The target is a recombinase family protein from Streptosporangium, possibly a single domain of it.

Target sequence: MTSPSELLDTSPTRAIGYMCIAADTDPVEIAQLREGISAYAAGKGLHLLDVLIDTSGAGTSAFAELIEALREQDASVVIVPAITHLARFPGLQQALIGLLKDARALVMEIVPQVIPLQHDGGQL

Starting nanobody, numbered sequentially along the chain: QVQLVESGGGLVQPGGRLRLSCAASGFTSSIFAVQWYRQSPGTERELVAAIILSIGVADYGDSVKGRFTISRDNAKTTVYLEMNSLKPEDTATYYCSASARRRDYWGRGTQVTVSS

A model of the two together, with the target as the first chain:
């Protein structure tokens, strides 16, 4: 429950990074993605607590762990490199955003996906 | 022992329909999502449908949207793929996959053949 002091709290909003990568991803690329999340959080004035990395290939395998981490660490923002890191299909992406919203967390994308009119080259 | 067992494949004529089942057993952690993939010889596996088990929300690849429906039973131990208006290009081995605890589990596959 929110107290009067929490309503006046000026501490940075607490965030967790989340990314899905293939298990054989180059360590340099992993480091670049982590740095991107960190730089984004800093630029938005967010307190980045952790970055969860899903290497399962499905993009949804660690979602329950993300929900738990948000609650345990009192975080209300999830930073992803792009929405495709949550799920491959748009309908699932929206469903997962809804589940995060139910857990009182907002998804912020470093590279927001532009919805093409007809020819989408990506399915992730 | 974790198992995913597909069933319901077979030979059908174009325009026909089939219902595939994926029965899950032996899981020690919650299954978050189930996917159906298909693969023809010499091609990469194609994700055709997925469902988030807790909320029942599903989505589909463009090649099957409007013709295939993924669903779950009330106990969430079996996931179905209802395939309607089948075409020869739907011919493939169909696999179910379950996402749980940062790992995908796979079934052995069931063959679907659509031929006149």
């Amino acid at each position: 429950m929110t107290s009067p002091s929490e309503l006046l709290d000026t501490s940075p909003t607490r965030a967790i990074g989340y990314m899905c990568i293939a298990a054989d991803t180059d360590p340099v690329e992993i480091a670049q993605l982590r740095e991107g999340i960190s730089a984004y959080a800093a630029g938005k004035g967010l307190h980045l607590l952790d970055v969860l990395i899903d290497t399962s290939g499905a993009g949804t395998s660690a979602f329950a762990e993300l929900i738990e981490a948000l609650r345990e660490q009192d975080a209300s923002v999830v930073i992803v490199p792009a929405i495709t890191h949550l799920a491959r299909f748009p309908g699932l992406q929206q469903a997962l955003i809804g589940l995060l919203k139910d857990a009182r967390a907002l998804v912020m994308e470093i590279v927001p996906q532009v919805i093409p009119l007809q020819h989408d080259g990506g399915q992730l | 022992q974790v198992q995913l067992v597909e069933s319901g494949g077979g030979l059908v004529q174009p325009g026909g329909r089939l219902r595939l089942s994926c029965a899950a057993s032996g899981f020690t952690s919650s299954i978050f999502a189930v996917q159906w993939y298909r693969q023809s010889p010499g091609t990469e596996r194609e994700l055709v449908a997925a469902i988030i088990l807790s909320i029942g929300v599903a989505d589909y690849g463009d090649s099957v949207k409007g013709r295939f429906t993924i669903s779950r039973d009330n106990a969430k131990t079996t996931v179905y793929l209802e395939m309607n208006s089948l075409k020869p290009e739907d011919t493939a081995t169909y696999y179910c996959s379950a996402s749980a605890r940062r790992r995908d589990y796979w079934g052995r596959g069931t063959q679907v053949t659509v031929s006149s």

None of these binders has been made or assayed, so every structure and binding effect below is a prediction.

The first round substitutes R to Q at position 101 in the binder's CDR3, where the arginine only grazes target S61 and E65. The variant ranks higher than the starting design and becomes the running best. Q101 still brushes target S61, and binder S99 gains contact with target T60. A smaller, neutral side chain may let the loop settle closer, though the contacts reveal little.

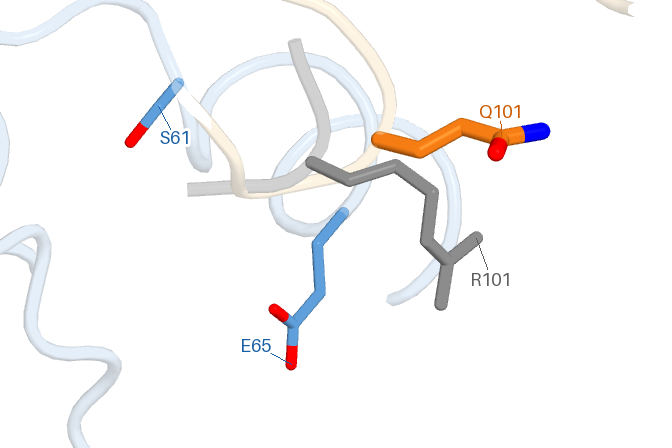
R to Q at position 101 near target S61 and E65, with the old side chain gray, the new one orange and target residues blue. Each close-up shows one of several predicted models, with close polar atoms joined by dashes; the description keeps to bonds found in a majority of the models.

Round 2 changes S to G at position 99 in CDR3, whose serine lies against target T60 and hydrogen-bonds to it. Predicted binding is essentially unchanged, and the running best keeps its serine. G99 makes only glancing contact with target S61, which suggests that the bond to T60 contributes little net stability.

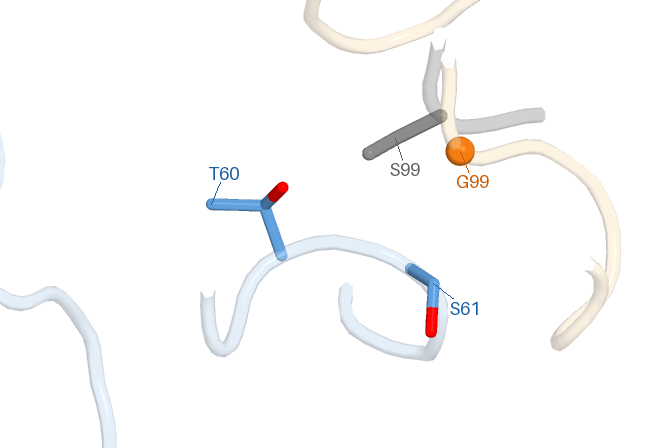
S to G at position 99, with target T60 and S61.

Round 3 combines D to E at position 59, S to G at 99 and R to Y at 102. Binder D59, in CDR2, rests on target F89 and G91 and hydrogen-bonds to the G91 backbone, while S99 bonds to target T60. R102, in CDR3, pairs backbones with target S61 and forms a salt bridge with target E65. The combination is predicted to bind far more weakly. E59 reaches target L92 but loses the G91 bond, and Y102 keeps the backbone pairing and touches target A62 and E65 without a salt bridge. Binder Q35 also trades its bond to target T60 for one to the A58 backbone. Since G99 alone is tolerated, the other substitutions are the likelier causes.

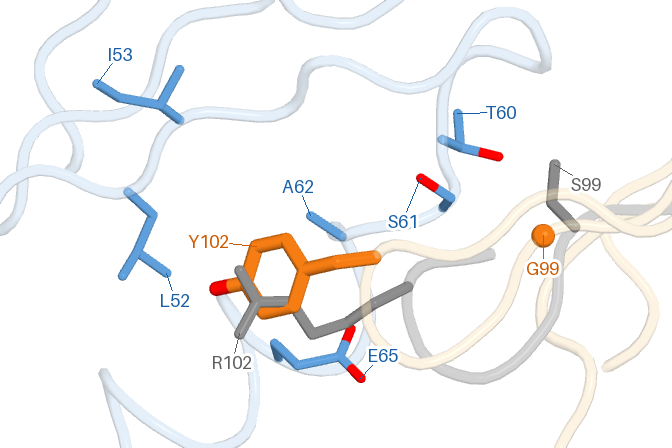
R to Y at position 102 and S to G at 99, with target T60, S61, A62 and E65.

In round 4, A to V at position 50 enlarges a CDR2 residue that sits against target F89. The substitution is computed to be unfavorable and is dropped. V50 adds contact with target L92, but binder framework residue L47 exchanges target R88 for A58. The branched side chain may nudge an already snug interface out of place.

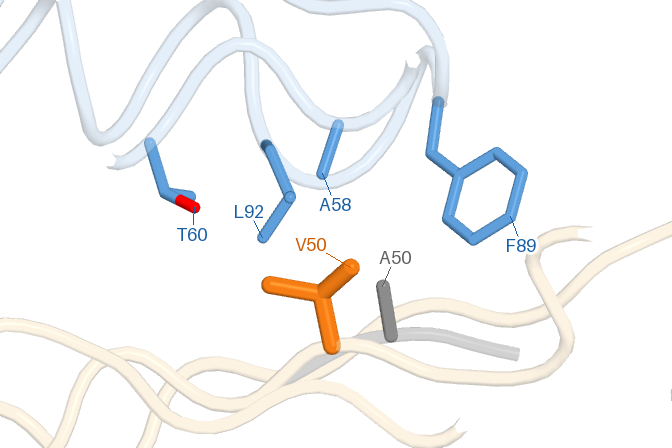
A to V at position 50, with target A58, T60, F89 and L92.

Round 5 introduces I to P at position 52, D to S at 59 and S to P at 99. Binder I52, in CDR2, lies against the target's helical L92 and L96, while D59 and S99 bond to target G91 and T60, respectively. The variant ranks far lower, and no reliable binding mode emerges. Proline restricts the backbone and serine lacks aspartate's reach, but these possible costs cannot be separated.

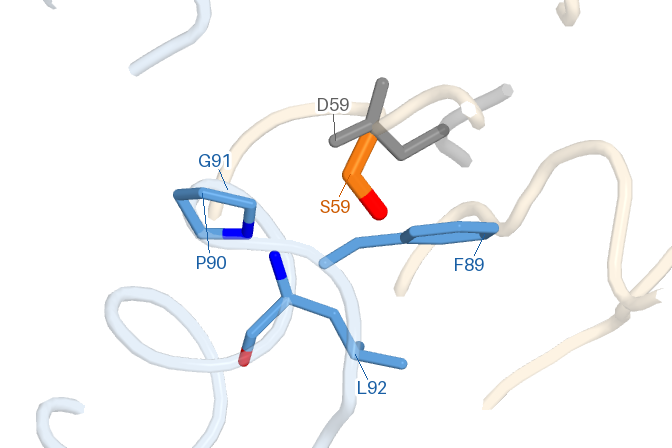
D to S at position 59, with target F89, P90, G91 and L92.

Round 6 tests A to M at position 33, D to T at 59 and S to T at 99. Binder A33, in CDR1, and S99 both contact target T60, and D59 holds the target G91 backbone. Together the substitutions are expected to reduce affinity sharply. The binder's placement becomes uncertain, so crowding around T60 and loss of the G91 bond are only candidate explanations.

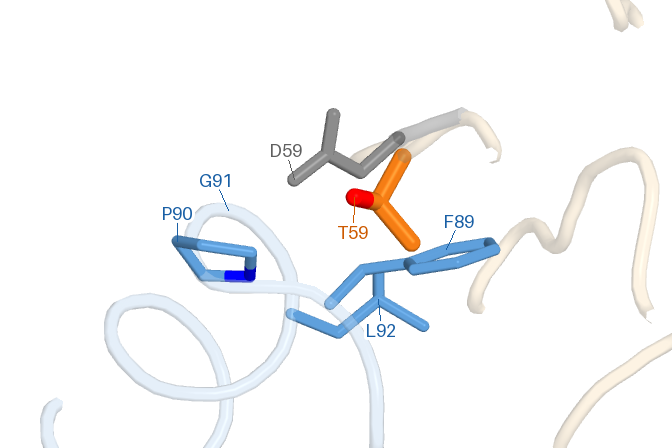
D to T at position 59, overlaid on the earlier design's pose, with target F89, P90, G91 and L92.

Round 7 brings together Q to R at position 35, S to G at 99 and R to G at 102. Binder Q35, in CDR1, touches target A58 and bonds to target T60, as S99 also does, while R102 engages target S61 and E65. This design is predicted to bind more tightly and becomes the running best, carrying all three substitutions forward. R35 keeps the A58 contact and hydrogen-bonds to target T60, S61 and the G59 backbone, and binder D104 gains a bond to target S61. Both glycines make only faint contact, and the E65 salt bridge is gone. Arginine's long, donor-rich side chain plausibly suits this polar target loop, with the glycines making room, although this round isolates none of them.

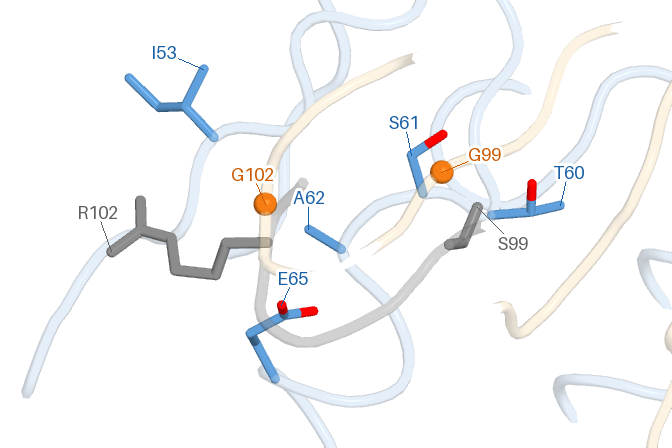
R to G at position 102 and S to G at 99, with target T60, S61, A62 and E65.

In round 8, the substitutions are A to I at position 50, G to K at 102 and D to Y at 104. Binder A50 meets target F89, G102 skims target E65, and D104, in CDR3, lies against target S56 and bonds to S61. The set is predicted to destabilize the complex severely, leaving no dependable geometry. Every replacement adds bulk, and isoleucine may repeat valine's problem at position 50.

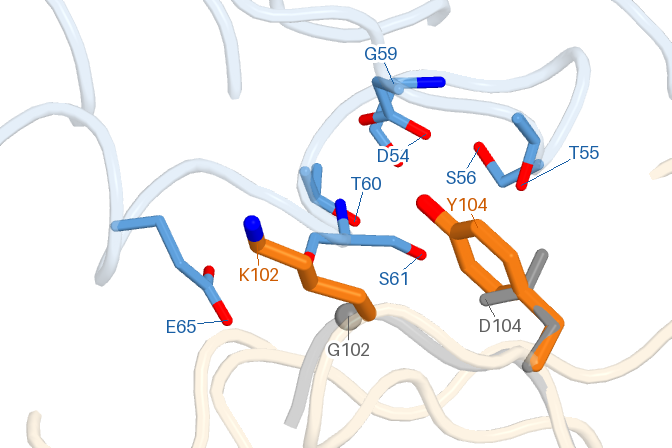
G to K at position 102 and D to Y at 104, overlaid on the earlier design's pose, with target T55, S56, S61 and E65.

Round 9 makes a single substitution, G to M at position 99, where the glycine lightly touches target S61. It is computed to be strongly unfavorable. The binder no longer has a well-defined position on the target, probably because methionine cannot fit between binder R35 and the target loop.

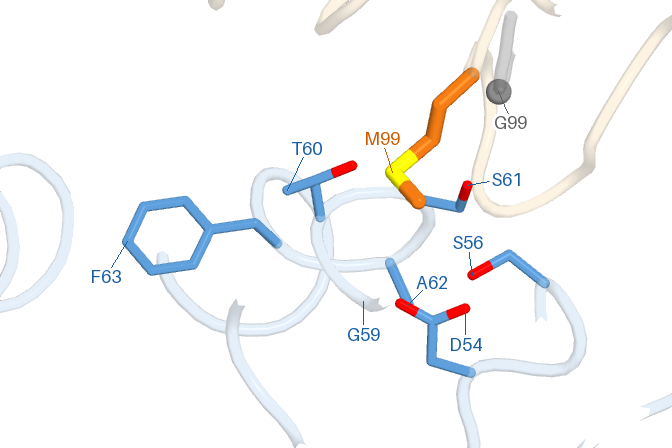
G to M at position 99, overlaid on the earlier design's pose, with target G59, T60, S61 and A62.

Round 10 alters CDR3 with Q to F at position 101, G to D at 102 and D to L at 104. Binder Q101 and G102 both graze target E65, and D104 engages target S56 and S61. Much weaker binding is predicted, with no trustworthy arrangement of the chains. Aspartate could repel E65, and the leucine side chain cannot hydrogen-bond to S61, but no single cause is established.

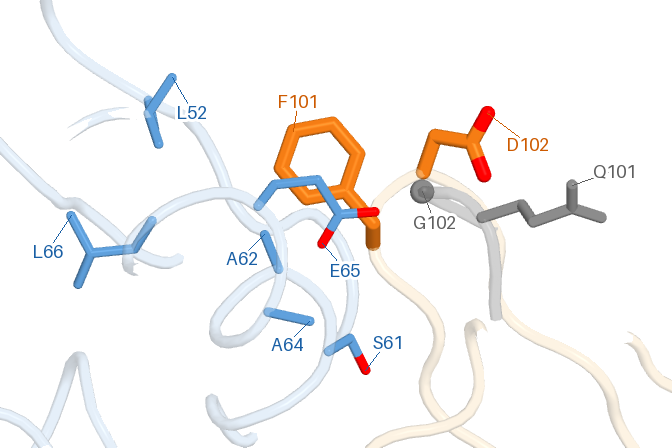
Q to F at position 101 and G to D at 102, overlaid on the earlier design's pose, with target S61, A62, A64 and E65.

Round 11 changes only D to N at position 104, the residue that contacts target S56 and bonds to S61. The variant ranks lower than the running best. N104 retains both interactions and adds a bond to the target S56 backbone, so the contacts do not explain the decline. The negative charge may matter, perhaps by balancing binder R35.

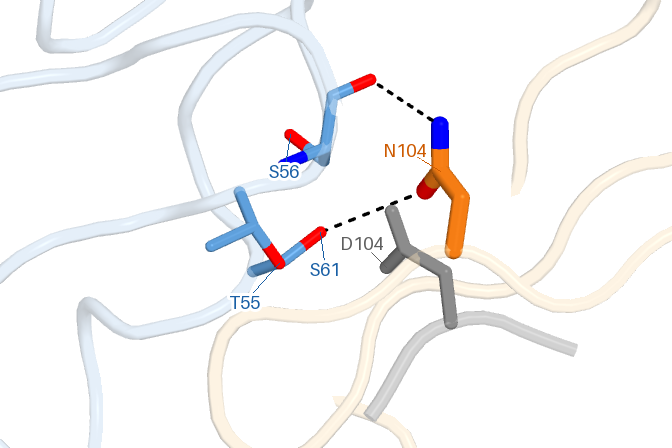
D to N at position 104, with target T55, S56 and S61.

Round 12 pairs S to Y at position 29 with two reversions, R to Q at 35 and G to S at 99. Binder S29, in CDR1, has no persistent target contact, R35 bonds to target G59, T60 and S61, and G99 brushes target S61. The combination is expected to reduce affinity. Y29 stays clear of the target, and S99 regains its bond to T60, but Q35 bonds only to T60 and binder D104 loses its bond to S61. The thinner hydrogen-bond network is a likely cause.

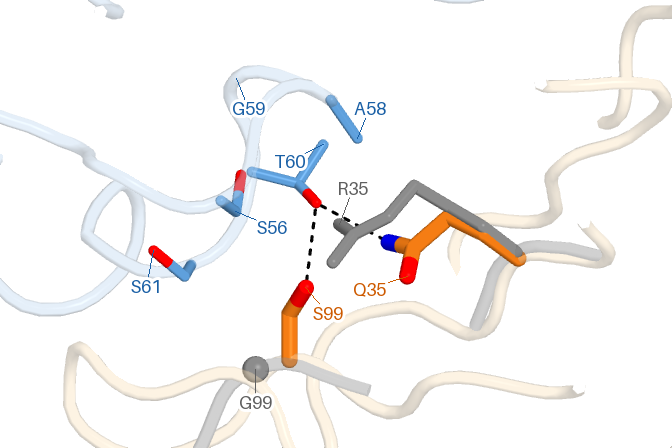
R to Q at position 35 and G to S at 99, with target A58, G59, T60 and S61.

Round 13 isolates G to S at position 99, again replacing the glycine that skims target S61. The complex is predicted to be greatly destabilized. S99 presses against S61 without bonding to target T60. Serine and glycine rank alike in round 2, with Q35 and R102 present, so the need for glycine depends on context, possibly because R35 now takes up the space.

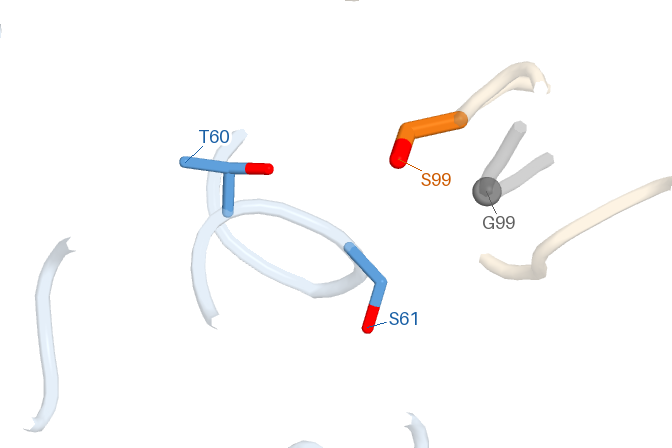
G to S at position 99, with target T60 and S61.

In round 14, R to L at position 35 replaces the side chain that bonds to target G59, T60 and S61. This variant ranks far below the running best. L35 touches target A58 and T60 but forms no hydrogen bonds. Binder D59 gains contact with target L92, A50 loses target F89, and D104 bonds to target S56 while approaching the like-charged target D54. Nonpolar contact appears to be a poor replacement for arginine's polar network.

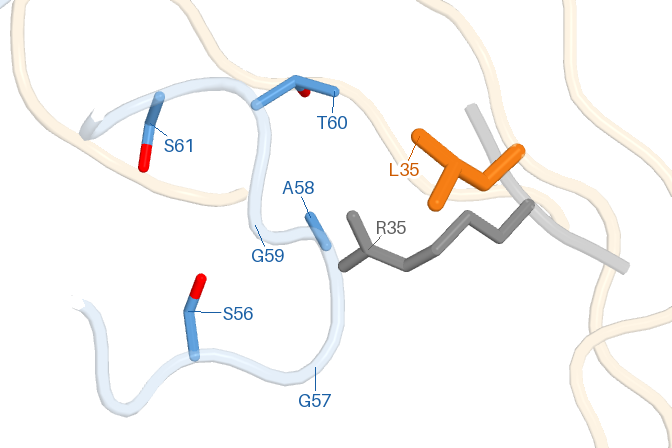
R to L at position 35, with target A58, G59, T60 and S61.

Round 15 applies R to T at position 35, I to F at 52 and D to N at 104. Binder R35 and D104 both bond to the target loop at S61, and I52 rests on target L92 and L96. A large reduction in affinity is expected, and the binding mode is unresolved. Threonine is probably too short to replace arginine, and N104 is already computed to be unfavorable alone, so the effect of F52 is unknown.

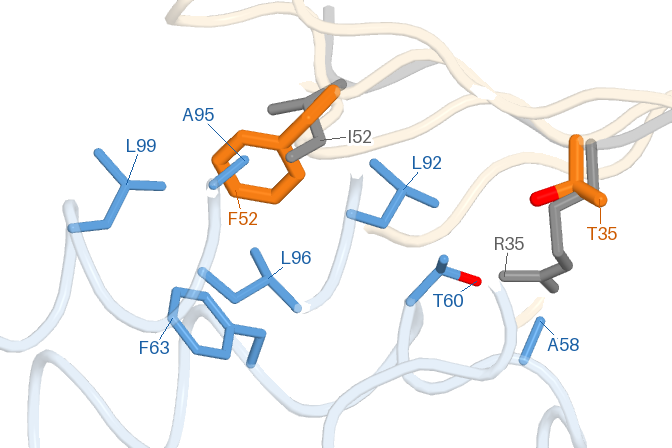
I to F at position 52 and R to T at 35, with target A58, T60, L92 and L96.

Round 16 substitutes D to V at position 59, where aspartate contacts target F89 and G91 and bonds to the G91 backbone. The variant is predicted to bind much more weakly and adopts no credible orientation. Aspartate may cap the start of the target helix by accepting a hydrogen bond from an exposed backbone NH, which valine's side chain cannot do. That would also fit the earlier variants carrying E, S or T here, whose reach differs from aspartate's.

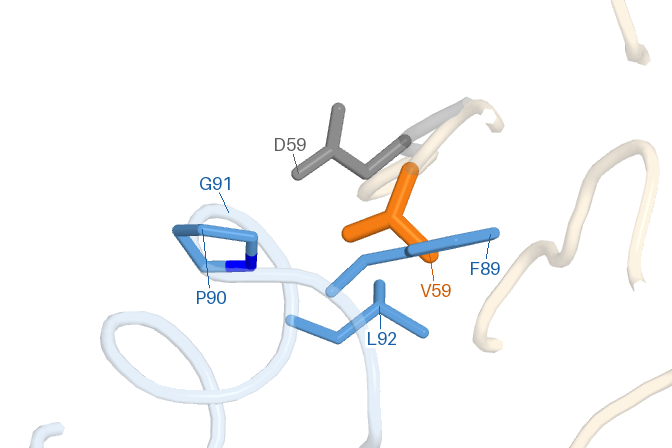
D to V at position 59, overlaid on the earlier design's pose, with target F89, P90, G91 and L92.

Round 17 tries V to N at position 57, a CDR2 residue lying against target A95. The two designs rank about equally, and valine is retained. N57 keeps the A95 contact, suggesting that this position does not require a hydrophobic side chain.

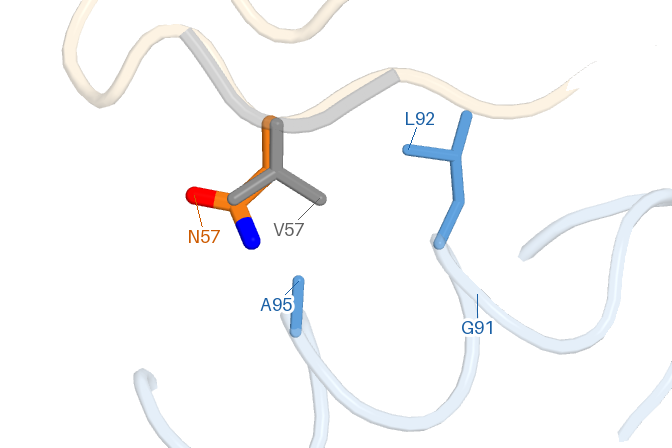
V to N at position 57, with target G91, L92 and A95.

Round 18 tests R to Q at position 35 on its own, replacing the arginine that bonds to target G59, T60 and S61. The substitution is computed to be unfavorable. Q35 keeps target A58 and the T60 bond but loses the bonds to G59 and S61, and binder A50 loses target F89. Glutamine seems to preserve part of the network, consistent with its smaller penalty than leucine's.

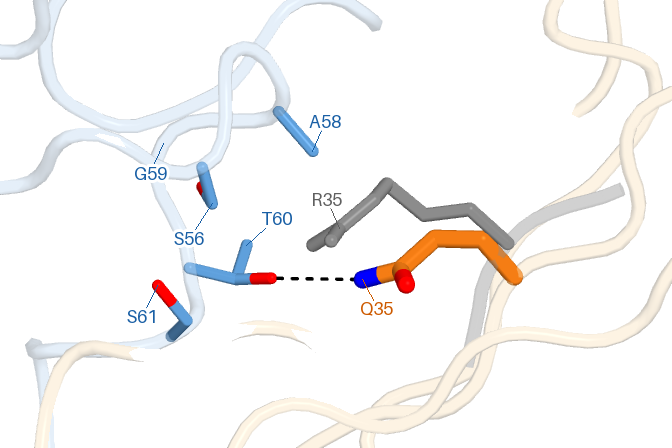
R to Q at position 35, with target A58, G59, T60 and S61.

Round 19 changes V to M at position 34, a CDR1 residue with no lasting target contact. The substitution is expected to enhance affinity and enters the running best. M34 also stays off the target, so its contacts offer no explanation. It may alter the nanobody's internal packing next to R35.

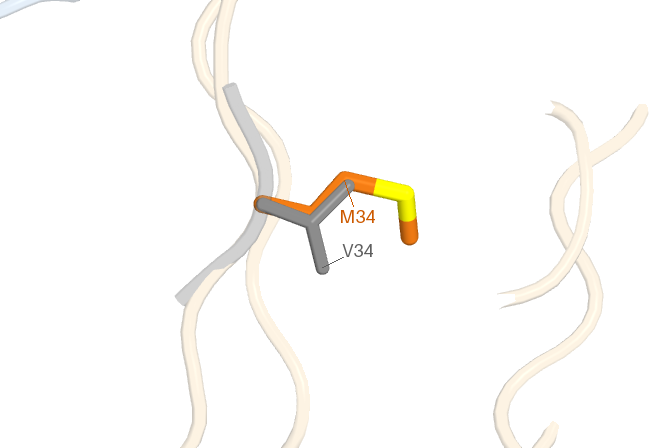
V to M at position 34, with no target residue close enough to be drawn.

This design is the overall best and ranks far higher than the start, with a confidently modelled interface. It carries M34, R35, G99, Q101 and G102. In its model, binder Q101 and G102 form backbone hydrogen bonds with target S61, and G102 also bonds to target T55.

Final sequence: QVQLVESGGGLVQPGGRLRLSCAASGFTSSIFAMRWYRQSPGTERELVAAIILSIGVADYGDSVKGRFTISRDNAKTTVYLEMNSLKPEDTATYYCSAGAQGRDYWGRGTQVTVSS

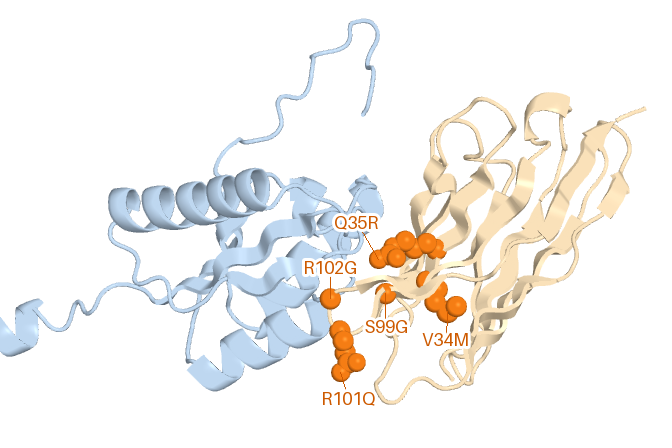
The whole final complex, with the target pale blue, the binder pale orange and side chains that differ from the start as orange spheres.

Against this target, the predictions favor a binder that serves both a polar loop and a hydrophobic helical face. The target loop from T55 to S61 is best matched by a long hydrogen-bond donor at binder position 35, with arginine ahead of glutamine and far ahead of leucine. Alongside that arginine, the predictions prefer glycine at 99 and aspartate over asparagine at 104. Glutamine at 101 and glycine at 102 accompany close backbone contact with the loop, and a salt bridge to target E65 appears dispensable.

On the hydrophobic side, binder F32, I52 and I55 cover target F63, L92, L96 and L99, while binder L47 and a small A50 meet target F89. Of these, only position 50 is tested alone. Aspartate at binder position 59 is favored for its bond to the target G91 backbone, position 57 tolerates valine or asparagine, and methionine is preferred to valine at 34. The changes the predictions argue against are added bulk at 50 or 99, loss of the charge at 104, and nonpolar replacements at 35 or 59.